The target is an acylphosphatase from Verrucomicrobiota, a member of a family of small enzymes that hydrolyze acyl phosphates. The binder, a nanobody, sits on a site made mostly of helices and loops, where charged and hydrophobic side chains lie side by side.

Target sequence: MWVGGVEDWREKGQNCGMVAKRISYRGKVQGVGFRYSVRQIAEGFTISGHATNQPDGTVEVFLQGDREEVEGMEKEIGVSHLAGFIREANGKEVESVPGLKGFQIQ

Starting nanobody: QVQLQESGGGLVQAGGSLRLSCTTSGFSISGYLSSWFRQAPGEEREFVGRISWLGGFTRYADSVKGRFTISRDNAKNTFYLQMNSLKTEDTAVYYCAAVRLMEGEEYWGQGTQVTVSS

All structures and binding outcomes here are computed predictions, not laboratory measurements. Residues are numbered sequentially along each chain, without an antibody numbering scheme.

## W53M

Trp53, in the binder's CDR2, rests against the target's Gln40 and Ile41. What happens when W53M trades its broad ring for a flexible chain?

Predicted affinity rises, and this mutant becomes the best design so far. Met53 touches the same residues, so the contacts do not explain the gain. A slimmer side chain may simply settle more easily against the helix.

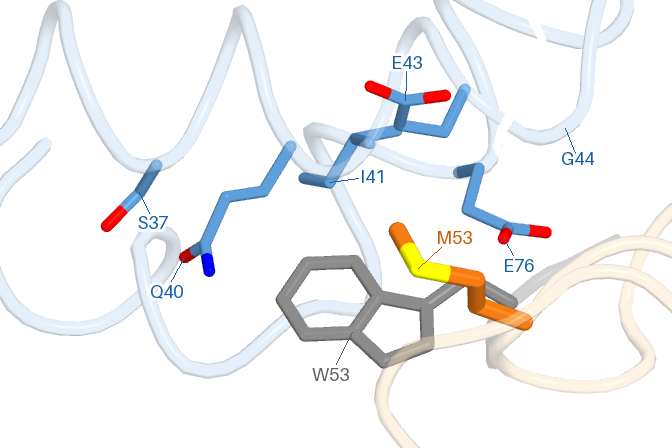
W53M, with the old side chain in gray, the new one in orange and target residues, including Gln40 and Ile41, in blue. Throughout, dashed lines are the polar contacts of just the one model drawn; the text goes by what most predictions agree on, which may be fewer bonds.

## R50I

The binder's Arg50 forms a salt bridge with target Glu69 and leans on target Trp9. How does R50I, which puts a branched hydrocarbon in this CDR2 position, fare?

It is predicted to be strongly deleterious, and Arg50 stays. The mutant cannot be placed reliably on the target. Isoleucine has neither the reach nor the charge to pair with Glu69, which is the likely problem.

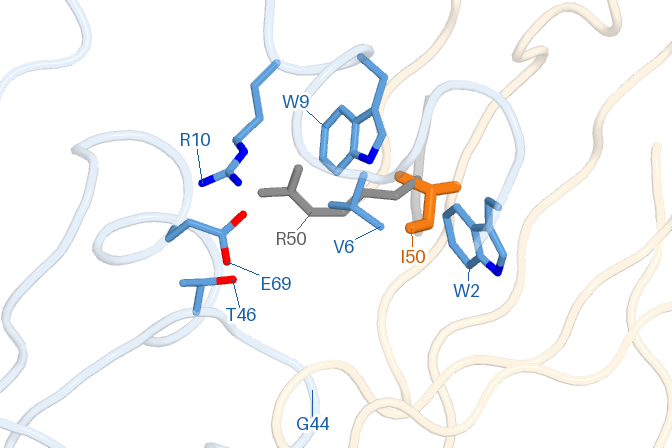
R50I beside target Trp9, Thr46 and Glu69.

## G56D

Gly56 in CDR2 makes a backbone hydrogen bond to target Glu76. What does G56D do by adding a short acidic side chain?

Predicted affinity falls sharply, and the mutation is dropped. No dependable bound structure emerges, but a carboxylate this close to Glu76 would probably repel it.

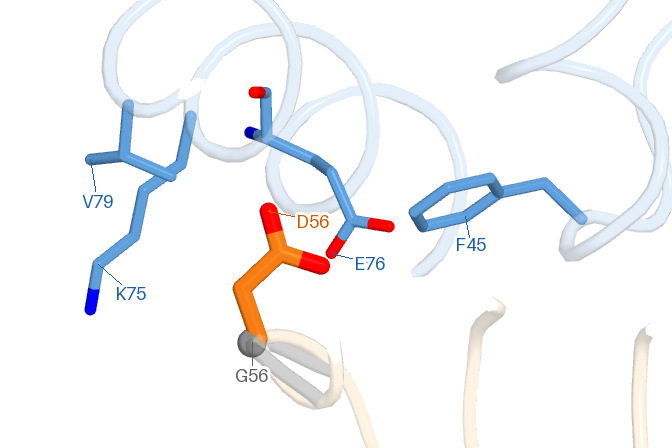
G56D overlaid on the earlier design's pose, near target Lys75, Glu76 and Val79.

## M102L

In CDR3, Met102 touches the target's Glu43 and Phe103 and has a backbone hydrogen bond to Glu43. Does M102L, an exchange of similarly sized hydrophobic residues, matter?

The mutant is a far better predicted binder and is carried forward. Leu102 keeps those contacts and adds target Arg39, Ala42 and Gly102. Nearby, binder Leu101 now meets target Thr46, and binder Glu103 lies against target Glu43. The branched side chain seems to fill this niche more snugly, helping to seat its neighbors.

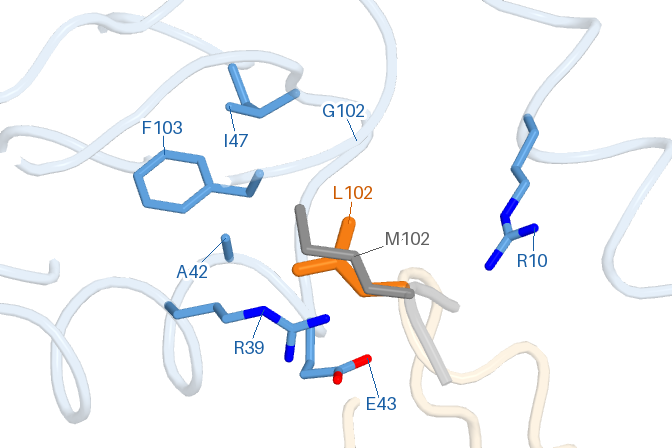
M102L among target Arg39, Ala42, Glu43, Gly102 and Phe103.

## E103S

The binder's Glu103 forms a salt bridge with target Arg39, but also sits against the like-charged target Glu43, to which it has a backbone hydrogen bond. What follows when E103S removes the charge?

The change is predicted to be neutral, so Glu103 remains. Ser103 keeps only the backbone bond, and binder Leu33 and Glu106 lose touch with target Trp9 and Val6, respectively. Losing an attraction and a repulsion together may roughly cancel out.

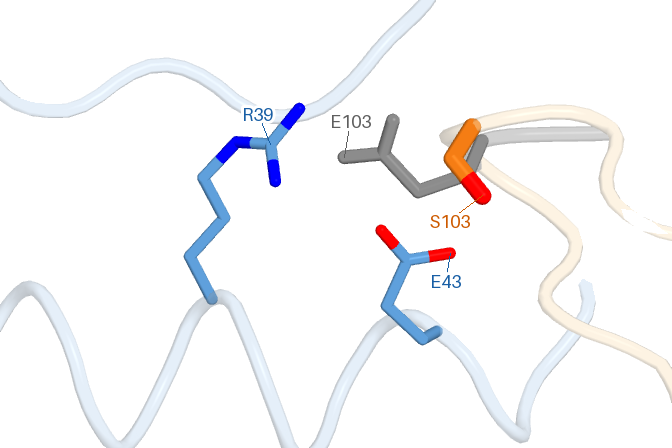
E103S with target Arg39 and Glu43.

## S52K

Ser52 in CDR2 lies against target Phe45 and hydrogen bonds to target Glu76. How does this acidic neighborhood receive the long, positive side chain of S52K?

The mutation is predicted to impair binding severely and is set aside. The mutant has no trustworthy placement. Although lysine complements Glu76 in charge, it probably cannot fit where serine does.

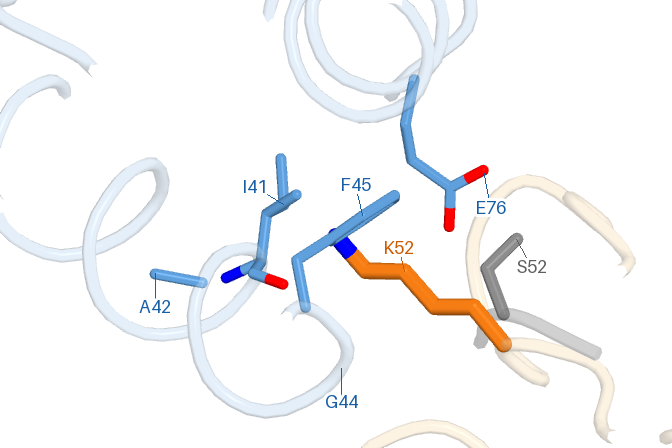
S52K overlaid on the earlier design's pose, with target Gly44, Phe45 and Glu76.

## L102Y

The binder's Leu102 nestles among target Arg39, Ala42, Glu43, Gly102 and Phe103. What comes of placing an aromatic ring there with L102Y?

Predicted affinity is much lower, and leucine is retained. Tyr102 reaches the same residues, but the nanobody shifts. Binder Leu101 loses its packing and backbone-to-backbone bond with target Glu43, and binder Phe57 leaves target Gly72, although binder Arg50 gains a hydrogen bond to target Thr46. The ring appears to fit only by disturbing the rest of the interface.

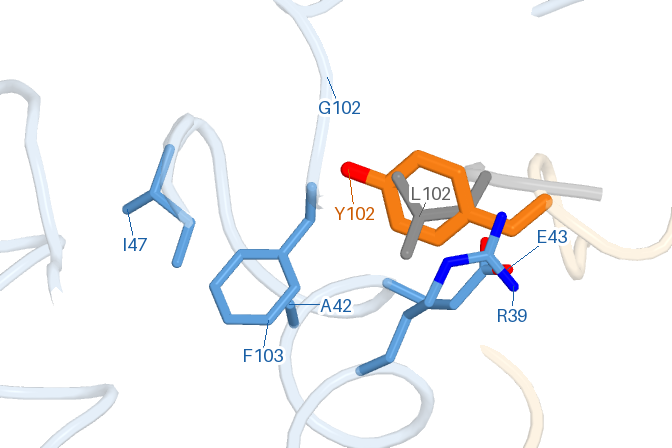
L102Y near target Arg39, Glu43 and Phe103, with the old binder overlaid on the new pose.

## S52Y

Binder Ser52 still contacts the target's Phe45 and Glu76. Tyrosine offers both a ring and a hydroxyl, so what does S52Y do?

It gives a far poorer predicted binder, and serine stays. The bound arrangement is too uncertain to read contacts from. Lysine and tyrosine differ in chemistry but are both large, which suggests that space is the limit here.

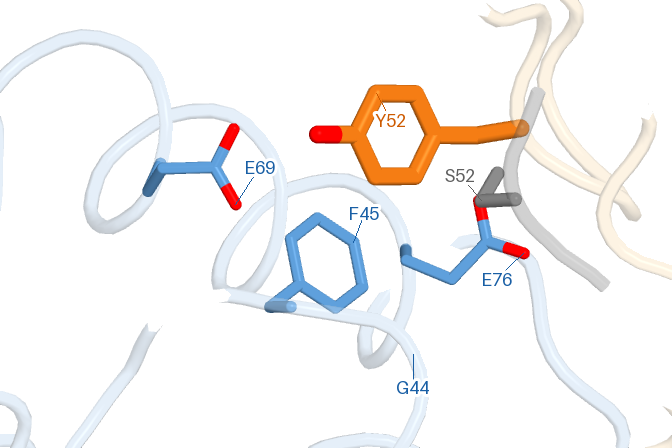
S52Y beside target Phe45, Glu69 and Glu76.

## L101F

Leu101 in CDR3 touches target Trp9, Glu43, Phe45 and Thr46, with backbone hydrogen bonds to target Arg10 and Glu43. How does the larger hydrophobic surface of L101F compare?

Predicted affinity falls, so the mutation is not kept. Phe101 holds the same packing partners and adds target Gly44, but the bond to Arg10 disappears. A flat, rigid ring may suit this surface less well than leucine, even while touching more of it.

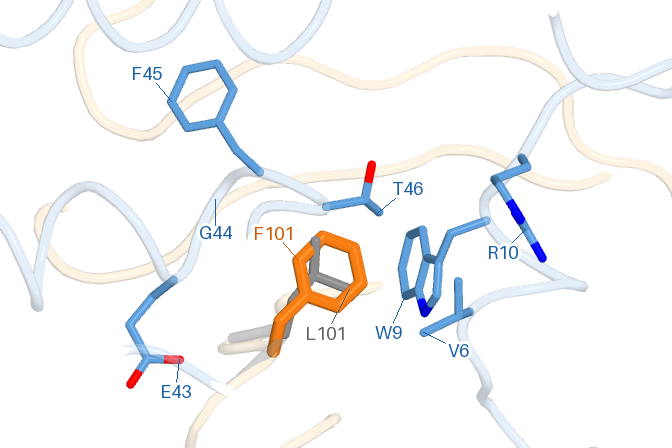
L101F with target Trp9, Arg10, Glu43, Gly44, Phe45 and Thr46.

## F57Y

Phe57 in CDR2 lies across target Phe45, Glu68, Glu69 and Gly72. What is the effect of the hydroxyl added by F57Y?

It is predicted to be deleterious, and Phe57 remains. Tyr57 preserves the packing and even gains a hydrogen bond to Glu69, so the contacts offer no clear explanation. Perhaps the new bond does not repay the cost of stripping water from the hydroxyl.

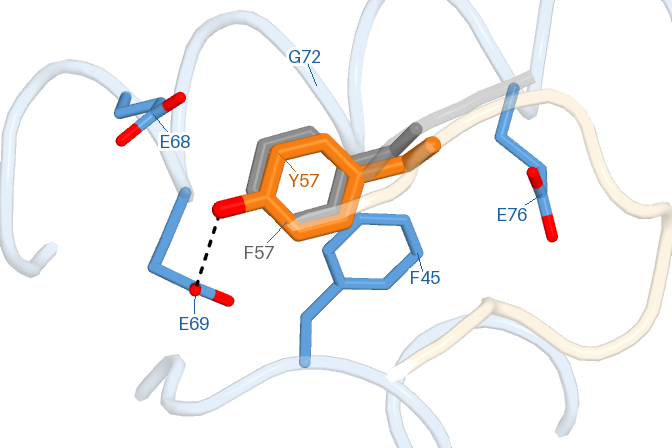
F57Y against target Phe45, Glu68, Glu69 and Gly72.

## R59H

The binder's Arg59 forms salt bridges with target Asp66, Glu68 and Glu69. How does the polar ring introduced by R59H serve in its place?

This mutant is a poorer predicted binder and is discarded. His59 makes a hydrogen bond to Glu68, but the salt bridges are gone. Shorter and mostly uncharged, histidine is probably a weaker match for this acidic cluster.

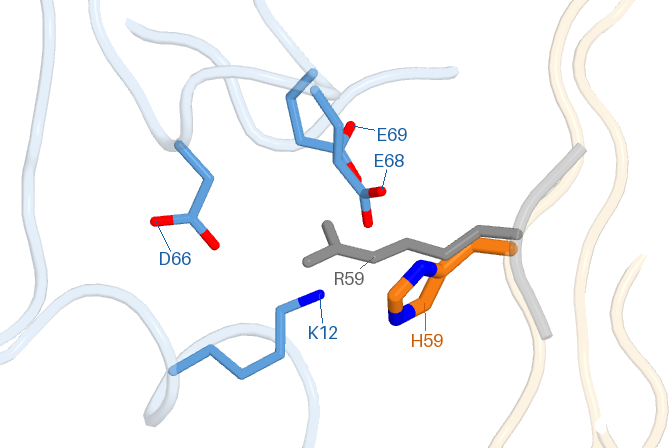
R59H facing target Asp66, Glu68 and Glu69.

## G56S

Binder Gly56 engages target Glu76 through a backbone hydrogen bond alone. What happens when G56S gives it a small, uncharged polar side chain?

The mutation is predicted to be beneficial and joins the best design so far. Ser56 keeps the backbone bond and adds a side-chain hydrogen bond to Glu76. Elsewhere, binder Leu33 and Phe37 part from target Trp9, and binder Arg45 from target Trp2. The contrast with aspartate suggests that Glu76 welcomes a hydrogen-bond donor here and resists another acid.

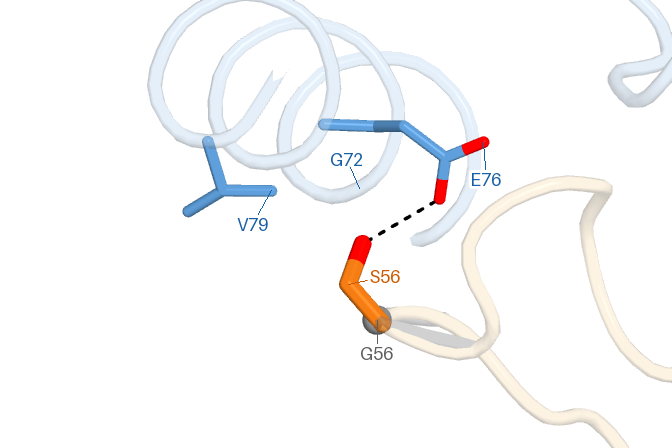
G56S near target Gly72, Glu76 and Val79.

## V99R

Val99 in CDR3 only grazes target Glu43. What does V99R bring with its longer reach and positive charge?

Predicted affinity is lower, and valine stays. Arg99 settles against target Trp9 without pairing with Glu43, and the nanobody moves. Its Leu33, Ser35 and Phe37 also meet Trp9, while its Arg100 loses contact with Glu43. Binder Leu101 gives up target Phe45 and its backbone-to-backbone bond with Glu43. Loosening CDR3 probably costs more than the new contacts return.

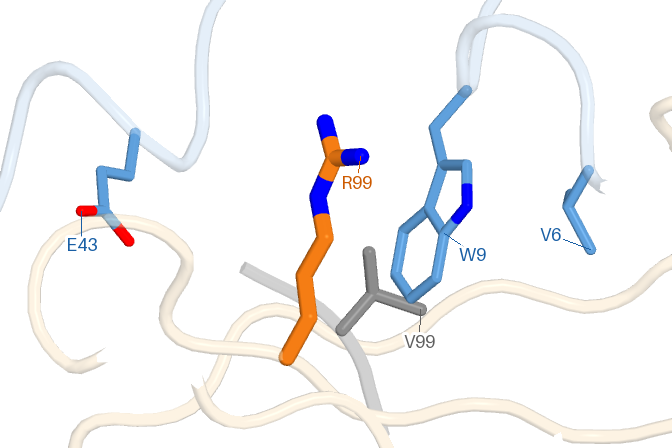
V99R with target Val6, Trp9 and Glu43.

## L33P

Leu33 in CDR1 touches target Gly44. How does the interface respond when L33P constrains the backbone with proline?

Predicted affinity is about the same, and the mutation is not adopted. Pro33 contacts both Gly44 and target Glu43. Binder Glu106 picks up target Val6, while binder Leu101 stops packing against Glu43. These small exchanges seem to balance.

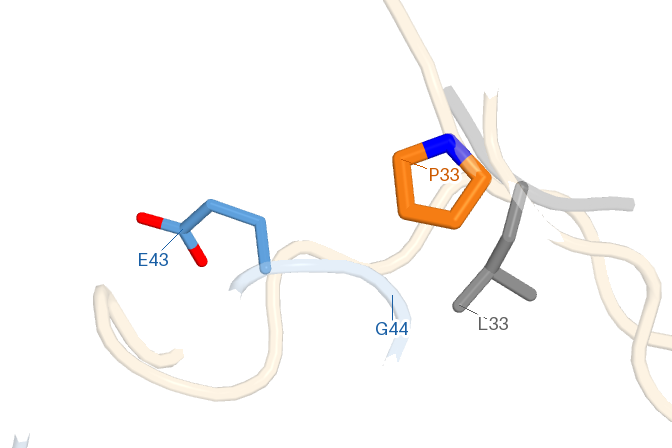
L33P beside target Glu43 and Gly44.

## L101Y

In the best design so far, binder Leu101 lies against target Glu43, Phe45 and Thr46 and has backbone hydrogen bonds with Glu43. Where does L101Y, with its polar-tipped ring, lead?

It is predicted to impair binding, so leucine remains. Tyr101 keeps the backbone bonds but trades its packing on Glu43 for target Val6. Binder Phe37 also reaches Val6, and binder Leu54 loses target Val79. Taken with the phenylalanine result, this suggests that a compact aliphatic shape fits better than a ring.

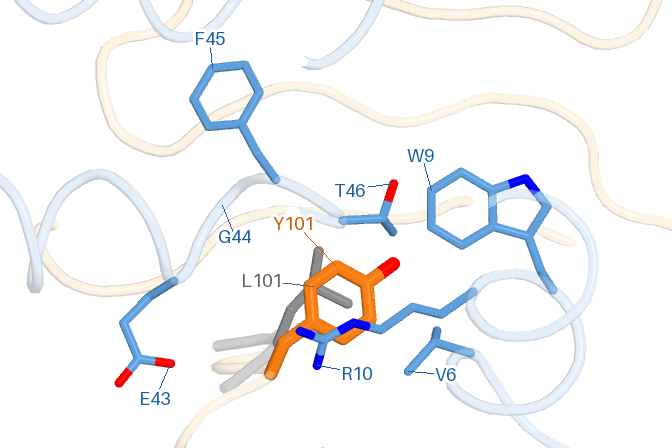
L101Y among target Val6, Glu43, Phe45 and Thr46.

## E103D

Binder Glu103 pairs with target Arg39 while lying close to target Glu43. What changes when E103D shortens the side chain but keeps its charge?

The predicted effect is neutral, and glutamate is kept. Asp103 makes the same contacts. Binder Arg100 gains a hydrogen bond to target Gln40 and a salt bridge with Glu43, while binder Met53 loses target Ile41. Glutamate, serine and aspartate all preserve the backbone bond to Glu43, which may matter more than the side chain.

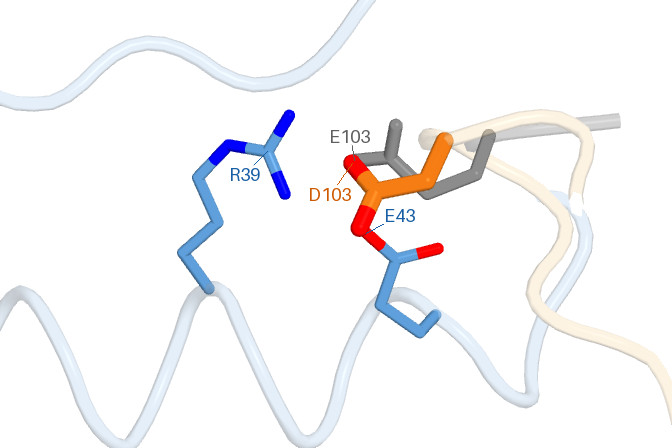
E103D next to target Arg39 and Glu43.

## V99E

Binder Val99 makes only glancing contact with target Glu43. How does a negative charge, introduced by V99E, fare here?

Predicted affinity is essentially unchanged, and Val99 stays. Glu99 rests on target Val6, and binder Phe37 gains contact with target Gly5. Unlike arginine, glutamate seems to be accommodated without displacing the nanobody.

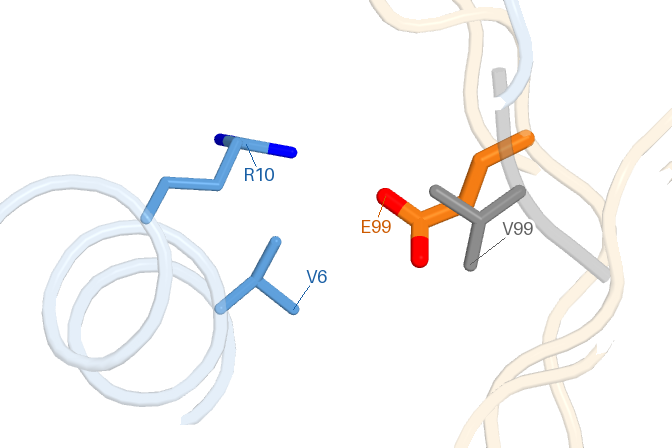
V99E with target Val6 and Arg10.

## What this target wants

The best design overall carries W53M/G56S/M102L and is a far better predicted binder than the starting nanobody, with a confidently modelled interface.

Final nanobody: QVQLQESGGGLVQAGGSLRLSCTTSGFSISGYLSSWFRQAPGEEREFVGRISMLGSFTRYADSVKGRFTISRDNAKNTFYLQMNSLKTEDTAVYYCAAVRLLEGEEYWGQGTQVTVSS

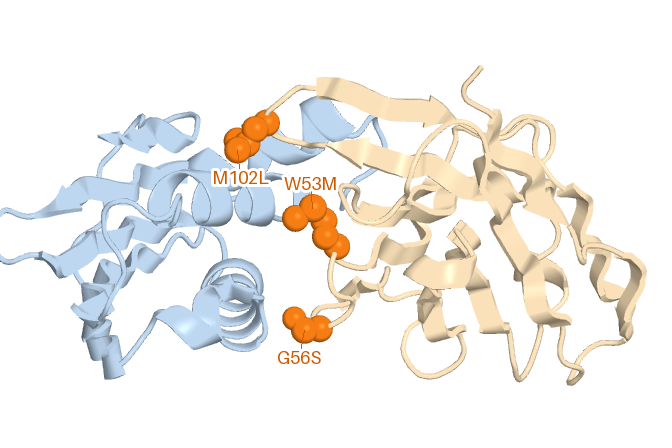
The final complex, with the target in pale blue, the binder in pale orange and the W53M/G56S/M102L side chains as orange spheres.

The predictions favor an interface carried by CDR2 and CDR3. In CDR2, Arg50 and Arg59 supply long, positive side chains for the target's acidic patch of Asp66, Glu68 and Glu69, with the unsubstituted ring of binder Phe57 alongside. Around target Glu76, they favor small hydrogen-bond donors, namely serine at binder positions 52 and 56. At binder position 53, methionine is preferred to tryptophan.

In CDR3, they favor leucine at both 101 and 102, with backbone hydrogen bonds holding the loop against target Glu43. Binder positions 33 and 103 tolerate the replacements tried, and 99 accepts glutamate as well as valine.

The binder changes they disfavor are losing the arginine at 50 or 59, bulk at 52, an acid at 56, tyrosine at 57, arginine at 99 and aromatic rings at 101 or 102. Several of these add contacts yet lower predicted affinity, so a new contact is best judged by how well the side chain fits and what it disturbs.